# Side-chain requirements of a minibinder against Bacteroides TnpB

The target is TnpB, an accessory protein of an IS66 family insertion sequence element from an unclassified Bacteroides. The sequence used may represent a single domain.

Target sequence: MFSLTASDRFYLYPYPTDMRKSFYTLSGIVTNQMGMDVQDGDAFVFINKLCTAMKILHMEYGGLVIYYMEAIRWAVLSA

Its site combines hydrophobic strand residues with neighbouring loops. The binder has 70 residues and approaches with strands and a helix.

Starting binder: EEKVRLTLIALVGDKKYEFTLEFEKDKNGKIIATIEIIDKNGKAKERFTGSPSEILRALRSYLLAVAEEQ

A model of the two together, with the target as the first chain:
């Protein structure tokens, strides 16, 4: 289990995102749409069209991690 | 009881928007979300509390509105 901290910077992608996208596709959004790099250690936040789910993409020791939240619970999904 | 607090940064056009997003459970286990819109001095200008979906919808609407102002 990895955790996010207040010292992390969370960049929000402002457009609706399909939550079925893989971490590779989400990393591509960070690079190609946001002009940023997951390797810098920042966290990246994506919200679906209905605003019922959120994913947080974060480079941690050992690889990219996706934190997933539905409206009533938290979950962590490994990449 | 358990609380999660995030400082969110949205880059829309050449402008930067900062928010604090907080999720916490109430005594009944219900998730309550709070979002604060942060001014340039690091102080909260506006604060909204609601369900997670309500708060995410408010954030989406705010960002779409500022994108329209362009």

All structures and binding effects described here are computed estimates that experiments would have to confirm.

Initially, the binder's first strand pairs with the target backbone at Phe10 and Leu12, while its second strand lies against target Met54, Met69 and Trp74. Its helix spans the target loops bearing Pro14 and Cys51. Each step applies several changes to the parent, the best binder so far, and is judged against it.

## The paired strand and its neighbours

Step 1 changes leucine 8 to phenylalanine, isoleucine 9 to arginine, leucine 59 to phenylalanine and leucine 63 to arginine. Predicted binding is greatly reduced. The original residues cover target Phe10, Tyr11, Leu12 and Pro14, and the variant cannot be placed reliably. Two new charges probably suit this hydrophobic stretch poorly.

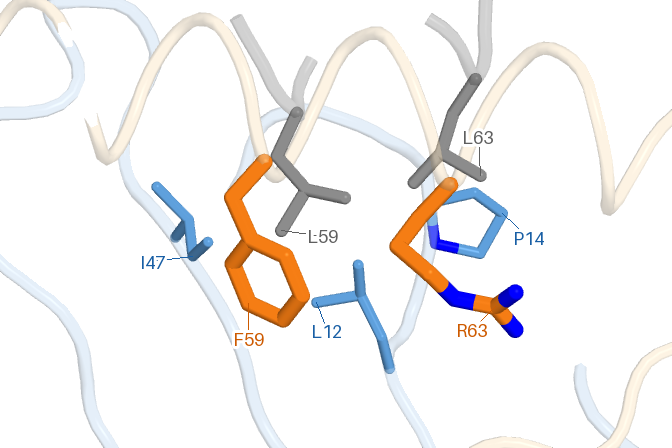
Leucine 63 to arginine and leucine 59 to phenylalanine near target Leu12, Pro14 and Ile47, with old side chains gray, new ones orange and target residues blue. Throughout, dashed lines are the polar contacts of just the one model drawn; the discussion ignores those that don't recur across predictions.

In step 2, valine 4 to tryptophan, leucine 21 to valine, arginine 57 to tryptophan and arginine 60 to tyrosine sharply reduce predicted binding. No dependable complex emerges. The parent's Arg60 hydrogen-bonds to the backbone of target Ile47 and Asn48, an arrangement that tyrosine's lone hydroxyl is unlikely to reproduce.

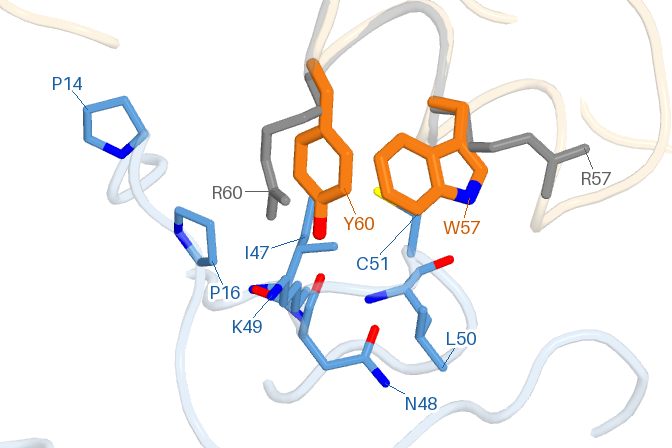
Arginine 60 to tyrosine and arginine 57 to tryptophan, overlaid on the parent's pose near target Ile47, Asn48 and Cys51.

Step 3 combines isoleucine 9 to valine, leucine 21 to arginine, phenylalanine 23 to leucine and leucine 56 to glutamine. Predicted binding is much reduced, and the pose is uncertain. In the parent, Leu56 rests against target Ile47 and Cys51, and Leu21 grazes target Met54, so polar replacements may weaken a largely nonpolar contact.

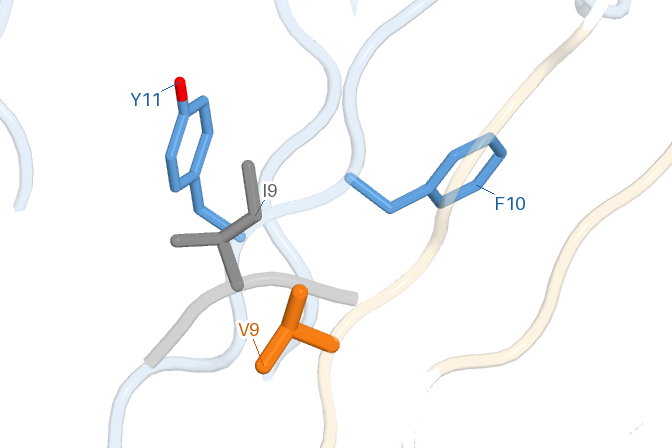
Isoleucine 9 to valine beside target Phe10 and Tyr11.

With threonine 7 to valine, leucine 8 to isoleucine, alanine 10 to tyrosine and phenylalanine 23 to leucine, step 4 greatly reduces predicted binding. The variant has no trustworthy placement. Tyrosine may crowd target Leu12, and leucine may not span target Met54, Met69 and Trp74 as the phenyl ring does.

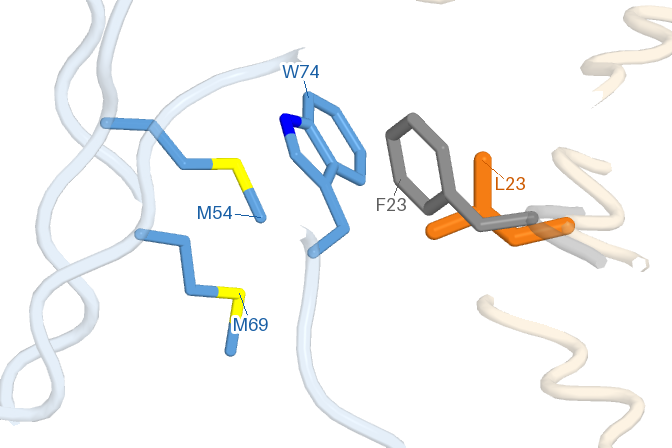
Phenylalanine 23 to leucine beside target Met54, Met69 and Trp74.

Step 5 changes valine 12 to aspartate and leucine 21 to valine. Predicted binding is strongly reduced, with no clear pose. Binder Val12 normally meets target Pro14, whose ring offers a carboxylate no hydrogen bond to repay the loss of water, which may explain the result.

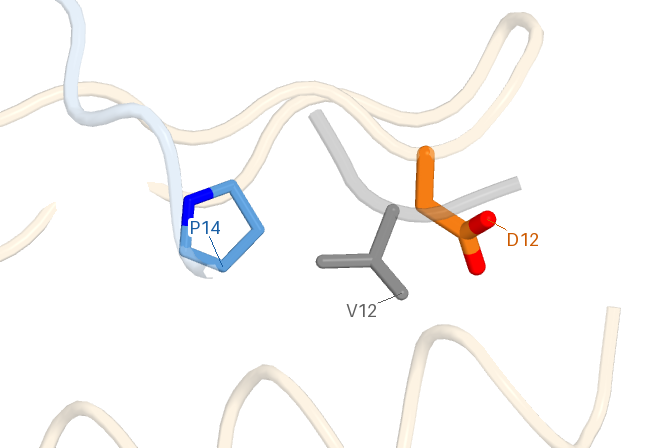
Valine 12 to aspartate beside target Pro14.

Step 6 brings leucine 6 to isoleucine, leucine 8 to phenylalanine, valine 12 to isoleucine and phenylalanine 23 to valine. Predicted binding is reduced. The binder shifts, its Ile6 and Phe8 keeping target Phe10 and adding Ala6 and Val45, respectively. However, binder Val23 trades the former ring's partners for target Ala75, and Ile12 only brushes target Pro14. These losses apparently outweigh the gains.

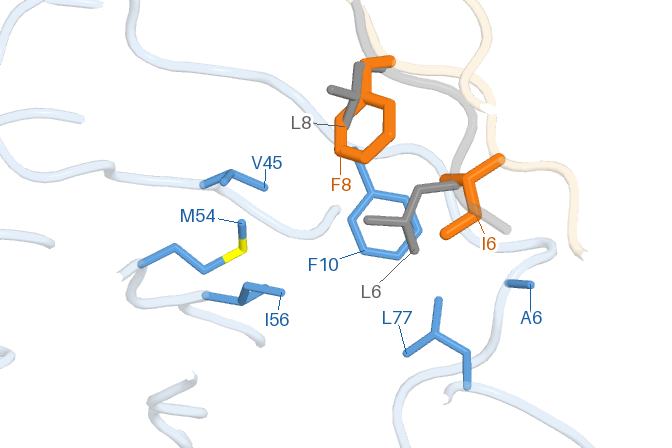
Leucine 6 to isoleucine and leucine 8 to phenylalanine near target Ala6, Phe10 and Val45.

## The sheet and helix across the site

In step 7, the changes are leucine 11 to isoleucine, phenylalanine 23 to leucine, leucine 59 to lysine and arginine 60 to alanine. Predicted binding is greatly reduced, leaving the placement unresolved. Alanine cannot supply arginine's side-chain hydrogen bonds, and lysine would bring charge against target Leu12. Either could contribute.

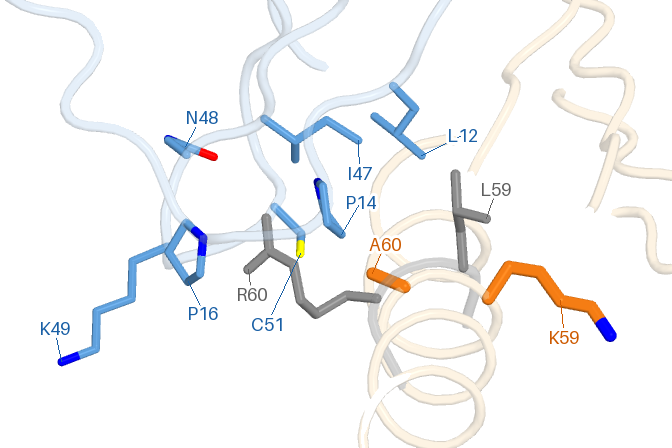
Arginine 60 to alanine and leucine 59 to lysine, overlaid on the parent's pose near target Leu12, Ile47 and Asn48.

Leucine 21 to tryptophan, phenylalanine 23 to tyrosine, isoleucine 31 to valine and proline 52 to glycine together reduce predicted binding in step 8. In a shifted pose, binder Trp21 meets target Trp74, while Tyr23 moves to target Ala75 and Val76. Binder Leu6 loses target Phe10, and positions 31 and 52 lose their light contacts. The larger rings may displace the sheet.

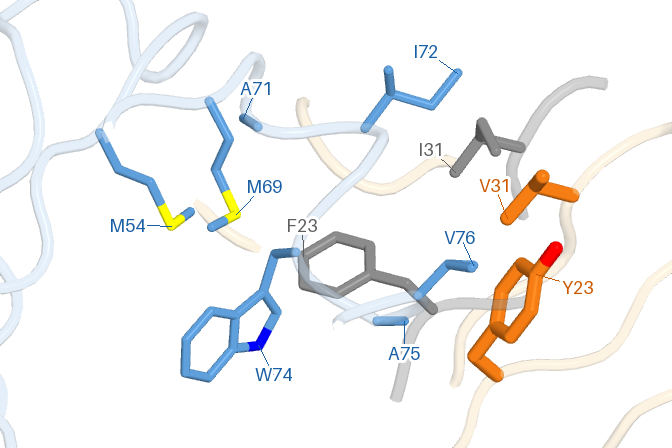
Phenylalanine 23 to tyrosine and isoleucine 31 to valine near target Trp74, Ala75 and Val76.

Step 9 pairs isoleucine 9 to leucine with arginine 60 to glutamate, and predicted binding is sharply reduced. No reliable pose remains. Glutamate cannot donate hydrogen bonds to the carbonyls of target Ile47 and Asn48, a plausible cause, although altered packing against target Tyr11 could also matter.

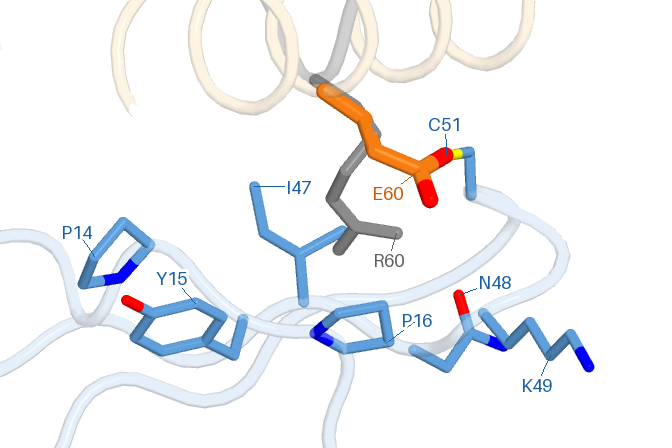
Arginine 60 to glutamate near target Pro16, Ile47 and Asn48.

Step 10 changes leucine 8 to alanine, isoleucine 9 to valine, leucine 11 to tyrosine and leucine 21 to methionine. Predicted binding is much reduced, and the complex is poorly defined. The shorter side chains would cover less of target Phe10 and Tyr11, while tyrosine may not fit leucine's place against target Tyr11 and Met36.

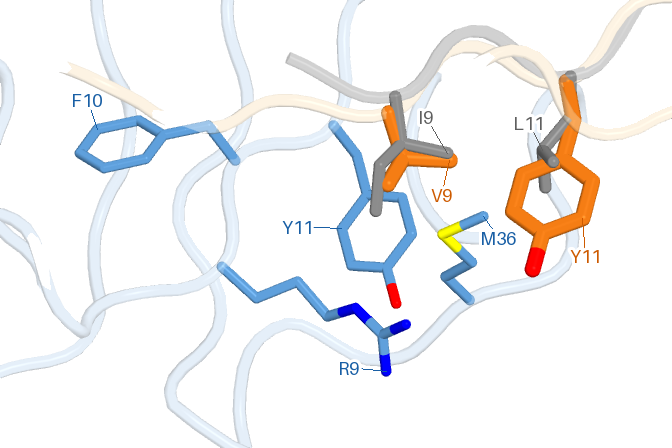
Isoleucine 9 to valine and leucine 11 to tyrosine near target Phe10, Tyr11 and Met36.

In step 11, glutamate 18 to arginine and threonine 20 to asparagine leave predicted binding essentially unchanged. Neither second-strand position engages the target consistently before or after, which probably explains why even a charge reversal is tolerated. The parent is retained.

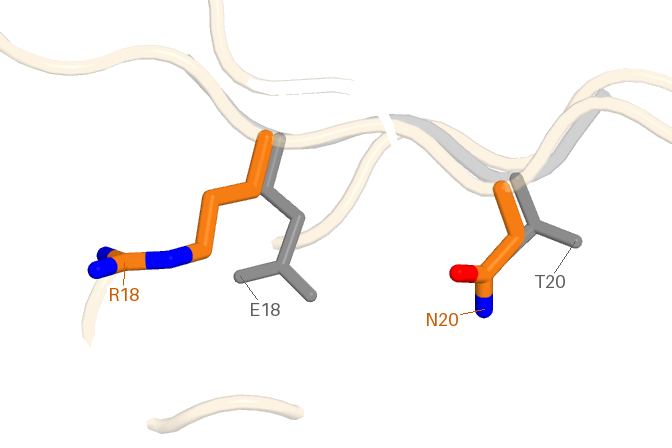
Glutamate 18 to arginine and threonine 20 to asparagine, with no target residue close enough to draw.

Step 12 introduces isoleucine 31 to asparagine, leucine 56 to lysine, arginine 57 to leucine and leucine 59 to glutamate. Predicted binding is greatly reduced, with no credible placement. The parent's two helix leucines cover target Ile47, Cys51 and Leu12, where burying charges is probably costly.

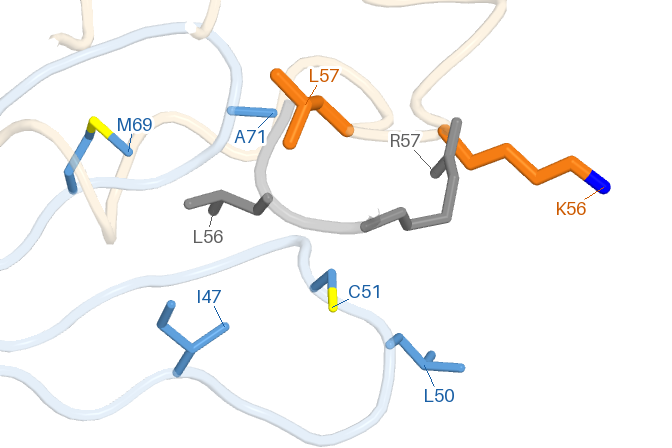
Leucine 56 to lysine and arginine 57 to leucine, overlaid on the parent's pose near target Ile47 and Cys51.

After valine 4 to asparagine, alanine 10 to valine, phenylalanine 23 to isoleucine and isoleucine 31 to arginine in step 13, predicted binding is strongly reduced. The parent's Val4 and Phe23 both contact target Trp74. Their replacements may erode that hydrophobic cover, though the new geometry is too uncertain to tell.

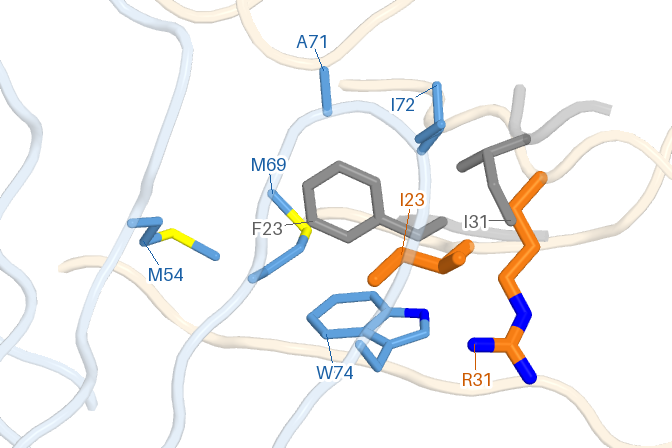
Phenylalanine 23 to isoleucine and isoleucine 31 to arginine, overlaid on the parent's pose near target Met54, Ile72 and Trp74.

## The helix and the target loops

Step 14 changes leucine 8 to phenylalanine, alanine 10 to methionine, proline 52 to tryptophan and arginine 57 to leucine. Predicted binding is sharply reduced, without a settled pose. The binder's small Ala10 and Pro52 skim target Leu12 and Ala71, respectively, and may have little room to grow.

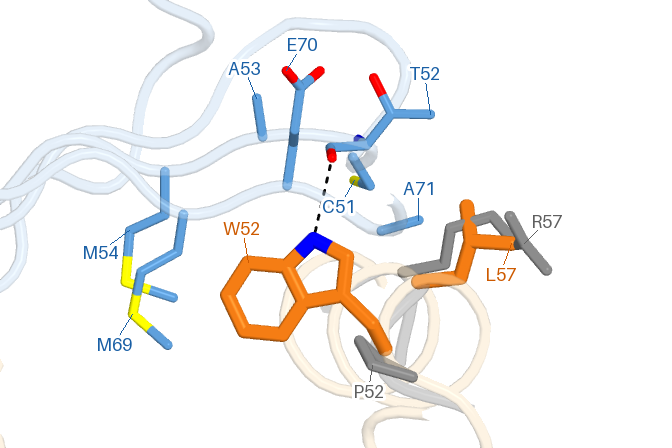
Proline 52 to tryptophan and arginine 57 to leucine near target Cys51, Met69 and Ala71.

In step 15, leucine 8 to isoleucine, isoleucine 31 to valine, leucine 56 to valine and arginine 60 to serine greatly reduce predicted binding. The binder's position becomes uncertain. Serine is probably too short to reach the backbone of target Ile47 and Asn48, and Val56 may cover target Cys51 less well.

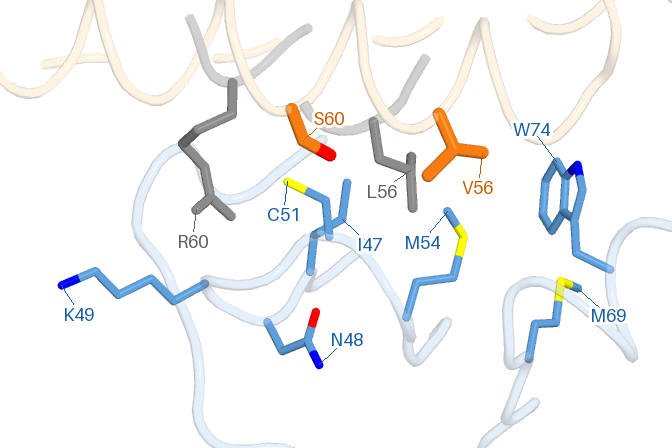
Arginine 60 to serine and leucine 56 to valine near target Ile47, Asn48 and Cys51.

Step 16 changes serine 53 to threonine and alanine 67 to isoleucine. Predicted binding is improved. Binder Ile67 reaches target Pro14 and Tyr15, whereas alanine has no lasting contact. Binder Thr53 gives up serine's hydrogen bond to the target Cys51 backbone for glancing contacts nearby. The added hydrophobic surface at 67 is the likelier cause, though neither change is tested alone. Both are carried forward.

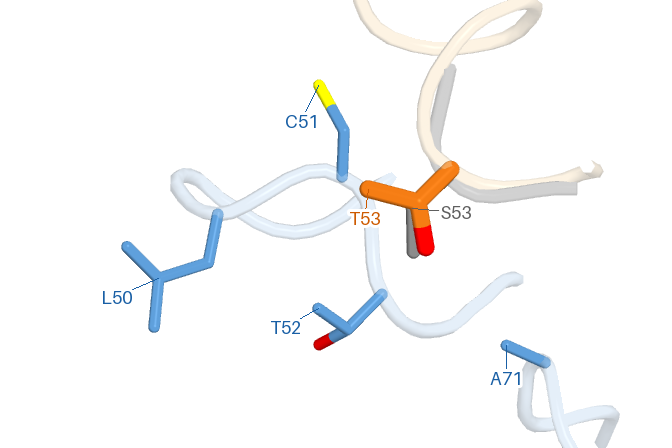
Serine 53 to threonine near target Leu50, Cys51, Thr52 and Ala71.

## The surface around target Trp74

Step 17 pairs leucine 21 to glutamate with phenylalanine 23 to tyrosine, and predicted binding is reduced. Both new residues hydrogen-bond to target Trp74, but neither retains target Met54, and binder Leu56 loses target Ile47. The polar bonds seem not to repay the lost packing.

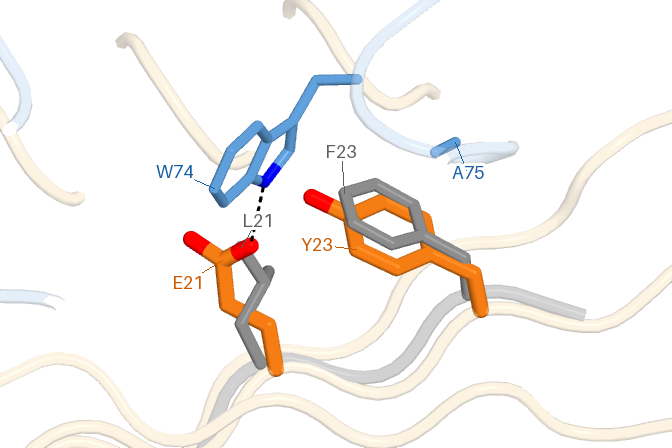
Phenylalanine 23 to tyrosine and leucine 21 to glutamate near target Trp74 and Ala75, with the parent overlaid on the new pose.

With proline 52 to phenylalanine and leucine 63 to alanine in step 18, predicted binding is greatly reduced. Binder Phe52 gains target Thr52, Met69 and Glu70 but leaves Trp74, while binder Ala63 keeps target Pro14 and loses Leu12. Extra contact at the helix's start apparently cannot offset these losses.

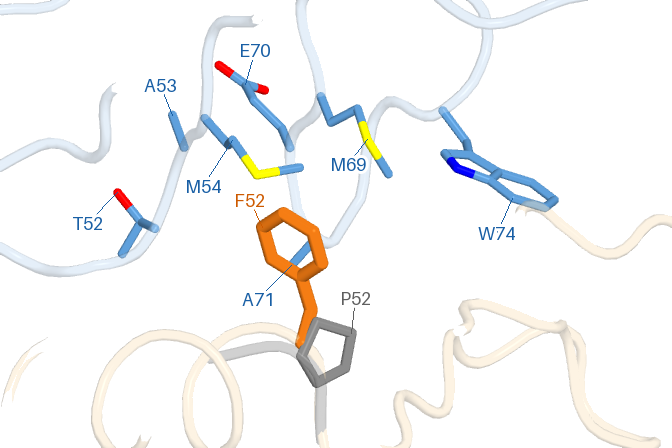
Proline 52 to phenylalanine near target Thr52, Met69, Glu70 and Ala71.

Step 19 combines threonine 7 to proline, isoleucine 31 to proline, lysine 43 to arginine and serine 51 to glutamate. Predicted binding is improved. Binder Pro7 settles against target Phe10 as binder Leu8 lets go, and Pro31 contacts target Arg73 as well as Trp74. The binder's loop residues Arg43 and Glu51 make no persistent contact, which suggests, without proving, that the proline rings supply the benefit. All four changes are kept.

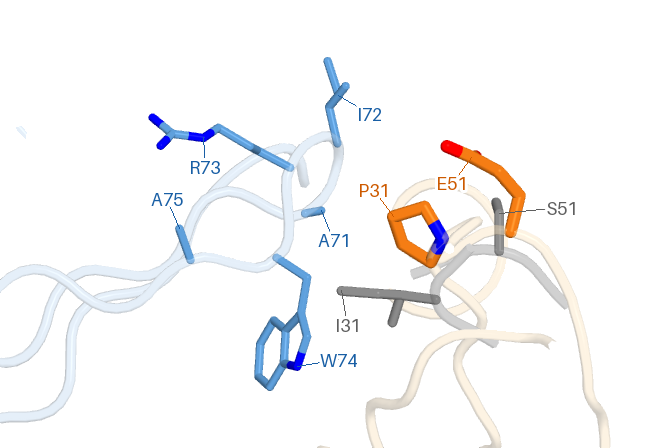
Isoleucine 31 to proline and serine 51 to glutamate, with target Arg73 and Trp74.

## The interface as a whole

The best design is that of step 19, which also carries both changes from step 16. Its predicted binding is greatly improved over the start, and its interface is modelled with confidence.

Final binder: EEKVRLPLIALVGDKKYEFTLEFEKDKNGKPIATIEIIDKNGRAKERFTGEPTEILRALRSYLLAVIEEQ

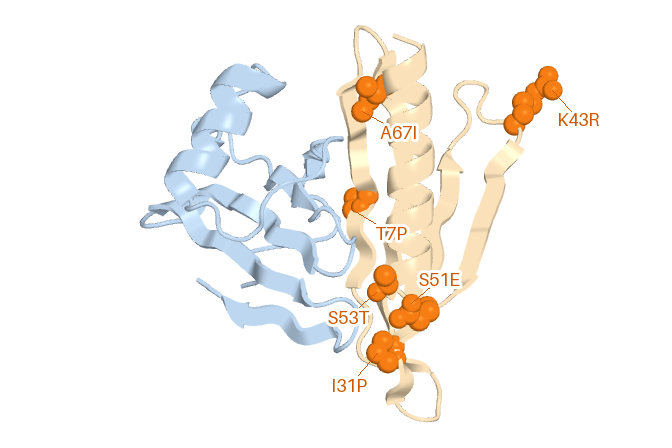
The final complex, with the target pale blue, the binder pale orange and side chains that differ from the start as orange spheres.

The predictions favor a binder strand paired through Ile9 with target Phe10 and Leu12, supported by nonpolar Leu6, Pro7, Leu11 and Val12. They favor phenylalanine at binder position 23 against target Met54 and Trp74, with binder Val4 and Pro31 also meeting that tryptophan. On the binder helix, they favor leucines at 56, 59 and 63, arginine at 60 to hydrogen-bond with the target backbone from Ile47 to Lys49, and isoleucine at 67 to reach target Pro14 and Tyr15.

Predicted binding is reduced in every variant that replaces binder Phe23 or Arg60, puts charge into the hydrophobic contacts, or enlarges binder Ala10 or Pro52. Because those changes always come with others, they are patterns to avoid rather than isolated causes. Overall, the predictions favor preserving the central contacts and adding modest nonpolar surface around them.